# Single-residue changes in a nanobody modelled against the toxin RelE

The starting design is a 119-residue nanobody (VHH) modelled against the addiction module toxin RelE from the Patescibacteria group, or possibly one domain of it. All structures and binding effects described here come from computational prediction, not from measurement.

Target sequence: MKVILTKHAEEKLKRKDIKKFKITKRKLRKFLENPRSRSKTKYGNFAVVDQIDQEHDVRIIYDIIEVGIKVITFHIARKQRYK

Starting nanobody sequence: QVKLEESGGGLVQAGRSLRLSCAASEHLSSSYPVGWFRQAPGKERESVAVIIERLGAISYADSVKGRFTISRDNAKKTLYLQMNSLKPEDTAVYYCAAADPRSDSGASWGQGTQVTVSS

Predicted starting complex, target first:
């Protein structure tokens, strides 16, 4: 599956506060291939959520492009207390 | 490589419907994009409808929303495009394509089926 990132998403991967989670383009691709959960956003694009470590989830915002995916951005957040 | 063969095209009056089929030579992964594209004479190829079944994600071109529906039948290894309320501007060669990491371009393409909509 072809996956490209926006400039914003690529720059976000390089931020200090993001680097500690060791999120790579390859890892984003793996989440997109088999996510824990999936949804539509209110802006008409799509989202997936998966666990990145014991206390955090990642939410990846993407669009479909031809026969591929464009990652628009992603967000890291603490998991809800319920498991 | 997966081989894709489109069928169901033809000449049809505006306002009528057609259903396109795309037969695949092997199972198409539910995790990979598969869809319909079209190219009118003198224009660039454009995306019509793309589905990623595992993600529950379907994207339609604005020009076909509400009129066209993409679906797939995994048991038959077939992708469908239901085209309702056809307009002359829908006239094009319609292609089926699937993401295919074994292909140089990352996708395998069918040879196309002509759809001609007369007024």
């Amino acid at each position: 599956m072809k996956v490209i990132l926006t400039k914003h998403a690529e720059e976000k991967l390089k931020r200090k506060d993001i680097k500690k989670f060791k999120i790579t383009k390859r890892k984003l691709r793996k989440f997109l291939e088999n996510p824990r959960s999936r949804s539509k956003t209110k802006y008409g694009n799509f989202a997936v959520v998966d666990q990145i470590d014991q206390e955090h989830d990642v939410r990846i915002i993407y669009d479909i492009i031809e026969v591929g995916i464009k990652v628009i951005t992603f967000h890291i957040a603490r998991k809800q207390r319920y498991k | 490589q997966v081989k894709l063969e489109e069928s169901g095209g033809g000449l049809v009056q505006a306002g009528r419907s057609l259903r396109l089929s795309c037969a695949a030579s092997e199972h198409l992964s539910s995790s990979y994009p598969v869809g319909w594209f079209r190219q009118a004479p003198g224009k660039e190829r454009e995306s019509v409808a793309v589905i990623i079944e595992r993600l529950g994600a379907i994207s339609y071109a604005d020009s076909v929303k509400g009129r066209f529906t993409i679906s797939r039948d995994n048991a038959k290894k077939t992708l469908y495009l239901q085209m309702n309320s056809l307009k002359p501007e829908d006239t094009a060669v319609y292609y089926c394509a699937a993401a295919d990491p074994r292909s140089d371009s990352g996708a395998s393409w069918g040879q196309g089926t002509q759809v001609t909509v007369s007024s």

Residues are numbered sequentially along each chain, not by an antibody scheme. In the binder's CDR1, Ser31 hydrogen-bonds to the backbone of target Glu33, while Tyr32 and Pro33 lie against target Met1 and other nearby residues. CDR2 covers a largely hydrophobic surface formed by target Pro35, Phe46, Tyr62, Ile64 and Ile69, and its Arg54 hydrogen-bonds to target Asn34 and Arg38. Framework Phe37 and CDR3 Ala107 rest on target Val67, and framework Arg45 forms a salt bridge with target Glu66.

Each design makes one change to the parent sequence, meaning the best sequence so far, and is compared with it.

## 1. Ile52 to Phe

Binder Ile52, in CDR2, sits against target Ile64 and Ile69. Taken on its own, the change to Phe appears to disfavor binding strongly in the prediction, and it is not kept. No reliable bound arrangement emerges. Phe is also hydrophobic, but its rigid ring may be too large for the space beside these isoleucines.

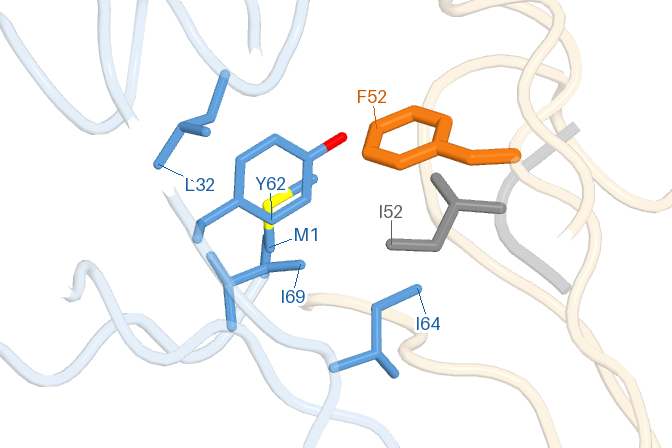
Ile52 to Phe near target Tyr62, Ile64 and Ile69, with the old side chain in gray, the new one in orange and target residues in blue. Dashes in these pictures mark polar contacts in a single prediction; some don't hold up in repeat predictions, and the text doesn't count them.

## 2. Leu55 to Tyr

Leu55 of the binder's CDR2 lies against target Pro35 and Tyr62. Following its change to Tyr, the binder is predicted to bind much more weakly, so Leu stays. The variant cannot be placed on the target with confidence. A longer aromatic side chain with a polar tip plausibly fits this nonpolar spot less well.

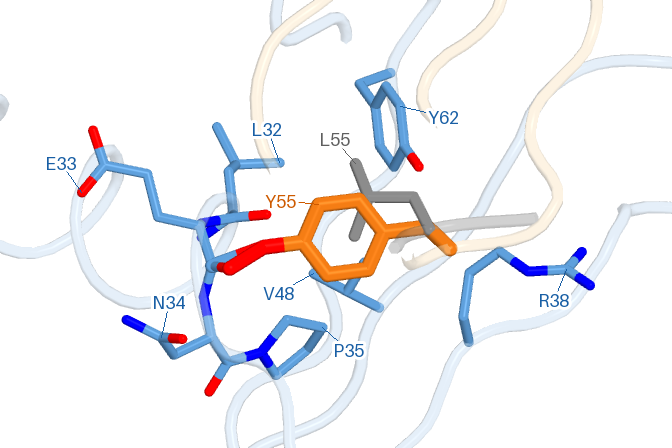
Leu55 to Tyr, with target Pro35, Arg38, Val48 and Tyr62.

## 3. Ile52 to Gly

This design removes the binder side chain that touches target Ile64 and Ile69. Scoring the change suggests far poorer predicted binding, and it is discarded. The model finds no dependable binding mode. Gly would leave a hydrophobic gap and loosen the backbone; together with the Phe result, this suggests a need for a medium-sized side chain.

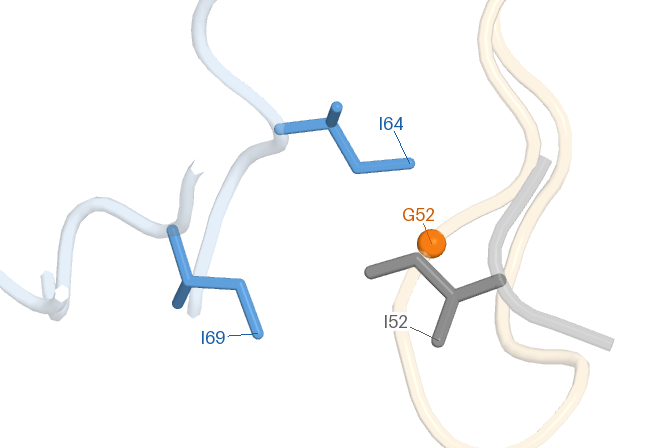
Ile52 to Gly, laid onto the parent's pose, with target Ile64 and Ile69.

## 4. Ala57 to Ser

The methyl group of binder Ala57, in CDR2, contacts target Phe46. Taken on its own, the change to Ser appears highly unfavorable for predicted binding, and the parent sequence stands. The position of the variant on the target is uncertain. Ser adds only a hydroxyl, but burying it against an aromatic ring without a hydrogen-bond partner could be costly.

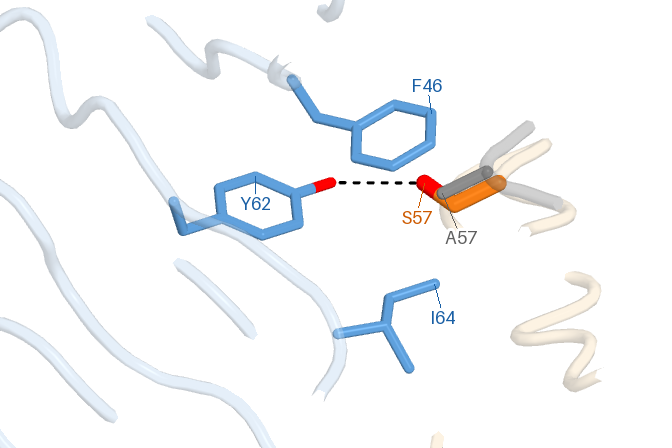
Ala57 to Ser, with target Phe46, Tyr62 and Ile64.

## 5. Pro33 to Trp

Binder Pro33, in CDR1, nestles against target Met1, Val67 and Gly68. With Trp in its place, the binder is expected to bind much more weakly, and the change is dropped. No convincing complex is obtained. The target approaches closely here, probably leaving too little room for an indole ring.

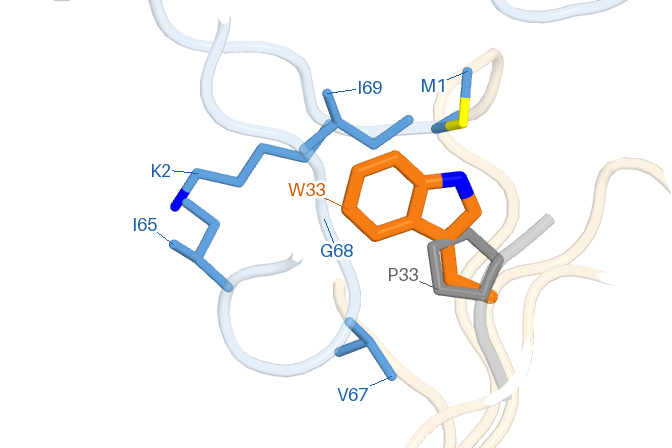
Pro33 to Trp, laid onto the parent's pose, with target Met1, Val67, Gly68 and Ile69.

## 6. Ala99 to Val

Ala99, in the binder's CDR3, only grazes target Val67. Evaluating the change to Val suggests far poorer computed binding, so Ala is retained. The variant has no well-defined placement. Although Val could add hydrophobic contact, its branching close to the backbone may crowd the target or distort the loop.

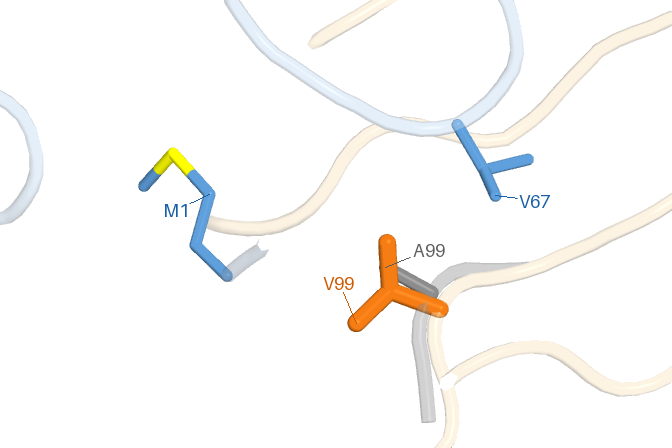
Ala99 to Val, with target Met1 and Val67.

## 7. Arg54 to Phe

Binder Arg54, in CDR2, hydrogen-bonds to target Asn34 and, through its backbone, to target Arg38. On its own, the change to Phe appears to disfavor binding heavily in the model, and it is not adopted. No trustworthy bound structure results. The Phe side chain cannot replace the hydrogen bond to Asn34, which may explain the loss.

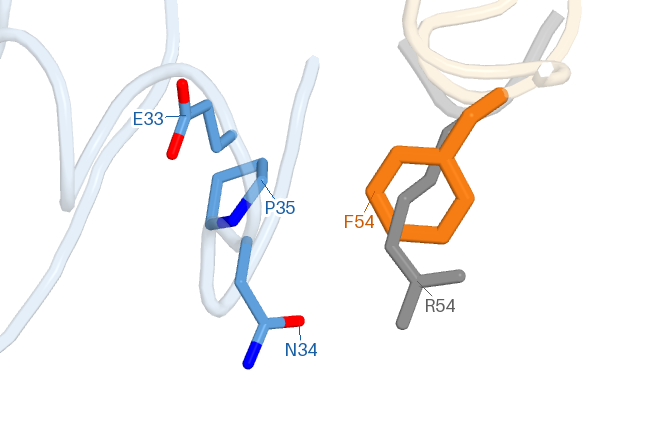
Arg54 to Phe, with target Glu33, Asn34 and Pro35.

## 8. Ser31 to Asn

Ser31 in the binder's CDR1 forms a hydrogen bond with the backbone of target Glu33. Following the change to Asn, the binder is predicted to bind more weakly, so Ser remains. Asn31 only brushes target Met1 and Glu33, and the hydrogen bond is gone. The longer amide probably cannot take up the geometry that suits the short hydroxyl.

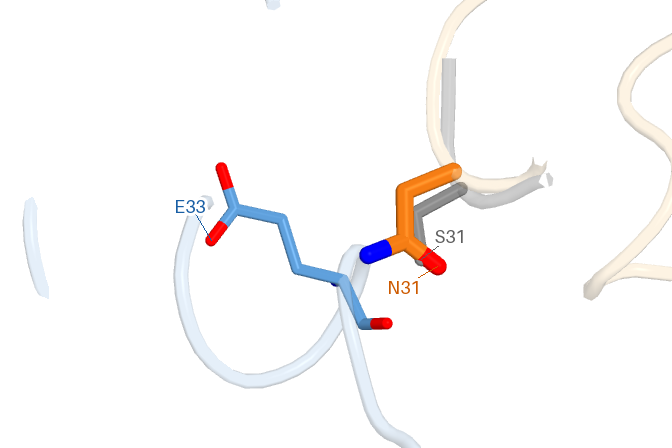
Ser31 to Asn, with target Glu33.

## 9. Arg54 to Leu

This design puts an aliphatic residue at the binder position that hydrogen-bonds to target Asn34 and Arg38. Scoring the change points to much poorer predicted binding, and the parent sequence is unchanged. The binder finds no reliable position on the target. As both Leu and Phe fare badly, the likely problem is lost polarity rather than one particular shape.

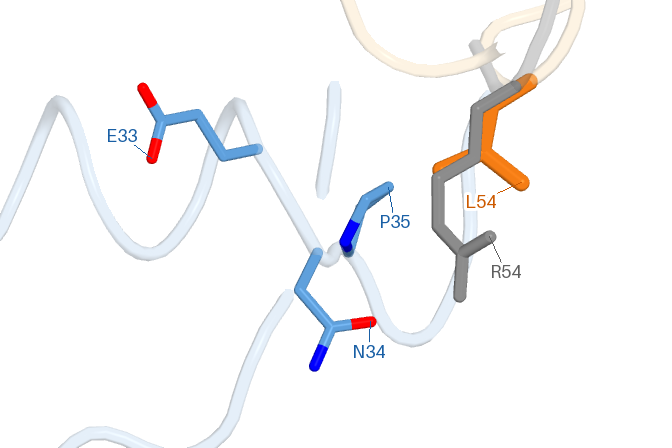
Arg54 to Leu, with target Glu33, Asn34 and Pro35.

## 10. Val50 to Tyr

Binder Val50, in CDR2, rests on target Ile64. Taken on its own, the change to Tyr appears strongly detrimental to predicted binding and is set aside. The model cannot settle on a complex. Ile64 is also flanked by binder Ile52 and Ser59, so a large ring may have nowhere to go.

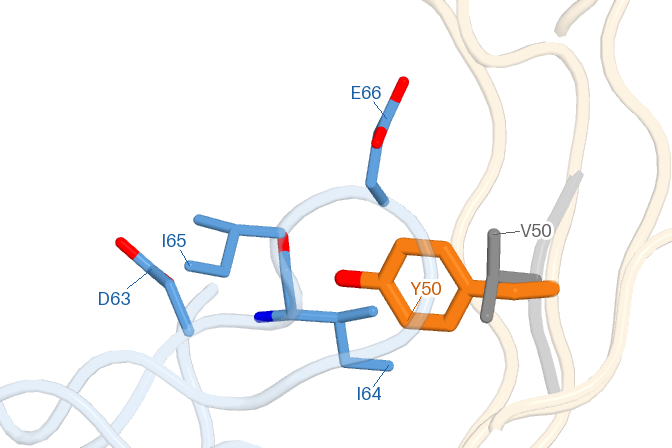
Val50 to Tyr, laid onto the parent's pose, with target Asp63, Ile64, Ile65 and Glu66.

## 11. Asp104 to Glu

Asp104, in the binder's CDR3, has no consistent contact with the target. Following the change to Glu, the binder is predicted to bind more strongly, and this design becomes the parent sequence. Glu104, which keeps the negative charge on a longer side chain, likewise makes no consistent contact here, although binder Ser31 now also packs against target Glu33. These contacts do not clearly explain the gain.

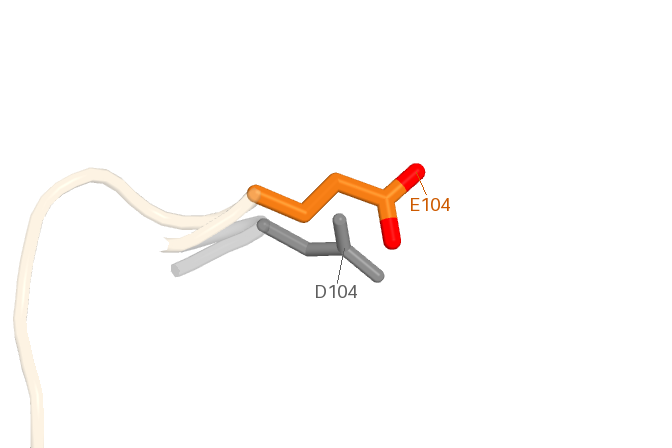
Asp104 to Glu, with no target residue close enough to be drawn.

## 12. Ala98 to Met

Binder Ala98, in CDR3, makes only marginal contact with target Val67. Scoring the change to Met suggests far poorer modelled binding than for the Glu104 parent, which is retained. Met98 touches Val67 just as lightly, while binder Ser31 loses both its hydrogen bond and its packing with target Glu33. The added bulk may displace the neighboring CDR1.

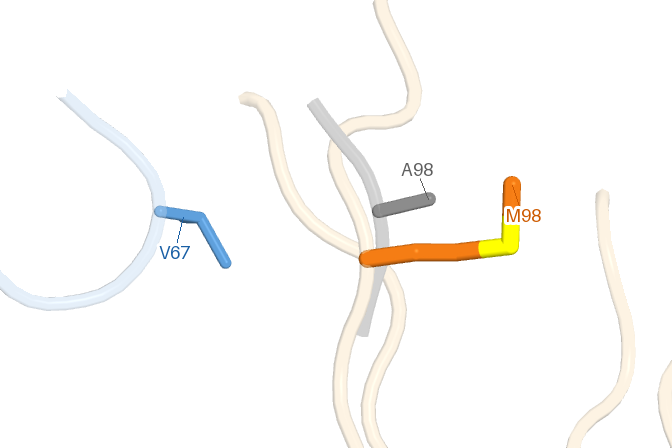
Ala98 to Met, with target Val67.

## 13. Arg54 to His

Here a polar ring replaces binder Arg54, the partner of target Asn34 and Arg38. Taken on its own, the change appears to disfavor binding in the prediction, and Arg is kept. His54 preserves the backbone hydrogen bond to Arg38 but bonds to the backbone of target Leu32 and Glu33 instead of to Asn34. Binder Ser31 also loses its contacts with Glu33. Hydrogen bonding may be why His costs less than Phe or Leu did, though its shorter reach seems to disturb the local arrangement.

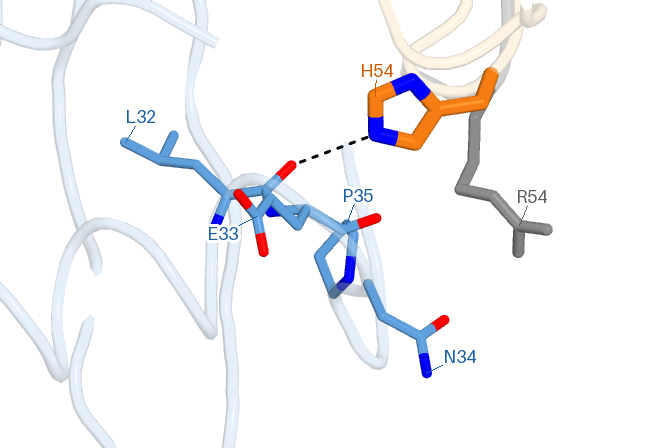
Arg54 to His, with target Leu32, Glu33, Asn34 and Pro35.

## 14. Gly56 to Pro

Gly56, in the binder's CDR2, lies just within reach of target Arg38. Following the change to Pro, predicted binding is much weaker, so Gly stays. No credible bound arrangement is found. Pro restricts the backbone and removes its amide hydrogen, and so could reshape the loop that presents binder Arg54, Leu55 and Ala57.

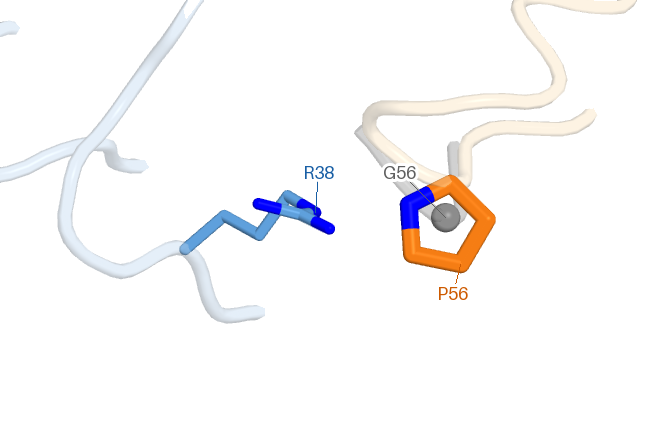
Gly56 to Pro, with target Arg38.

## 15. Pro33 to Ala

This design puts a smaller residue where binder Pro33 meets target Met1, Val67 and Gly68. Scoring the change suggests better predicted binding, and Ala33 joins Glu104 in the parent sequence.

Ala33 still contacts Met1 and Val67, but not Gly68. Binder Ala99 now packs against Met1 and Val67 too, and binder Arg54 against target Asn34. In exchange, binder Tyr32 no longer packs against target Met1 and Glu33, nor binder Ser31 against Glu33. A smaller, less constrained residue may let CDR3 settle closer, consistent with the poor result for Trp.

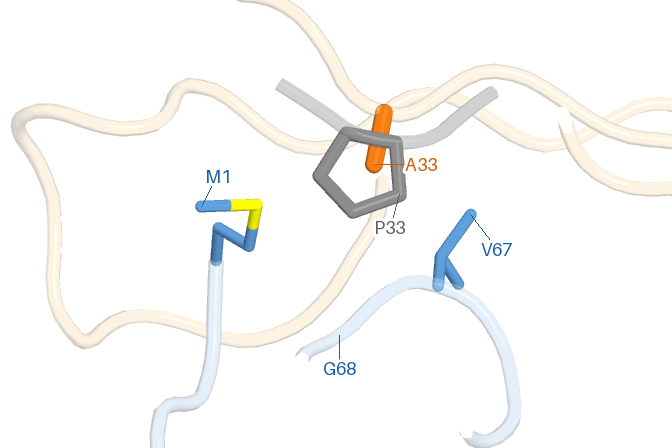
Pro33 to Ala, with target Met1, Val67 and Gly68.

## 16. Arg54 to Leu

This change is now made in the parent carrying Ala33 and Glu104, where binder Arg54 both packs against and hydrogen-bonds to target Asn34, and its backbone bonds to target Arg38. Taken on its own, Leu appears to disfavor predicted binding strongly and is not kept. The bond to Arg38 survives, but the Asn34 contacts vanish. Binder Ser31 also loses its hydrogen bond to target Glu33, and binder Ser105 its backbone bond to target Met1. The Arg side chain therefore seems to steady the wider interface.

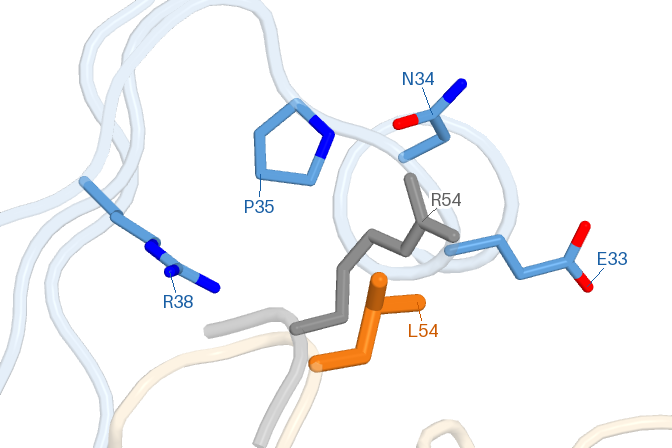
Arg54 to Leu, with target Glu33, Asn34, Pro35 and Arg38.

## The resulting design

The best design carries Pro33 to Ala and Asp104 to Glu. Its predicted binding is far better than that of the starting design, although confidence in the modelled interface is only moderate.

Final nanobody sequence: QVKLEESGGGLVQAGRSLRLSCAASEHLSSSYAVGWFRQAPGKERESVAVIIERLGAISYADSVKGRFTISRDNAKKTLYLQMNSLKPEDTAVYYCAAADPRSESGASWGQGTQVTVSS

In this model, binder Asp100, Ser103 and Ser105 form backbone hydrogen bonds with target Met1, and binder Pro101 and Arg102 lie against target Glu33. Binder Glu104 forms a salt bridge with target Arg29, which was not evident when Glu was introduced and so cannot be assumed to explain that gain.

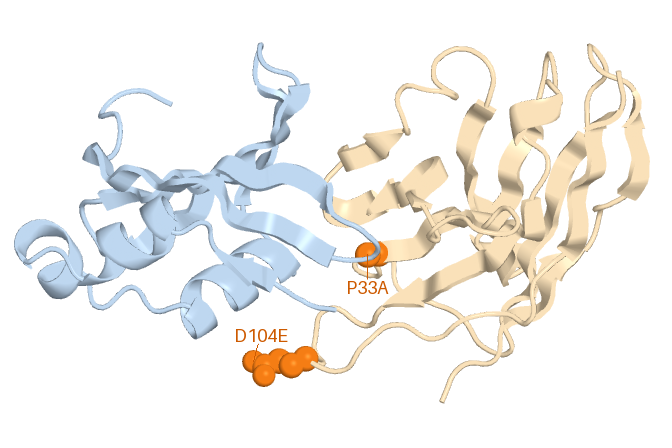
The final complex, with the target in pale blue, the binder in pale orange and the side chains that differ from the start as orange spheres.

## What this target wants from a binder

The predictions favor compact nonpolar side chains on the target's hydrophobic surface: binder Val50 on Ile64, Ile52 on Ile69, Leu55 on Pro35 and Tyr62, and Ala57 on Phe46. Near target Met1 and Val67, they favor small residues, with Ala at binder positions 33, 98 and 99.

At the polar edge, they favor Ser31 bonding to the backbone of target Glu33 and the long, polar Arg54 reaching target Asn34. Glu is preferred to Asp at binder position 104, and the flexible Gly to Pro at 56.

The predictions argue against added bulk at the close-packed positions, removal of the side chain at 52, a hydroxyl at 57 and nonpolar residues at 54.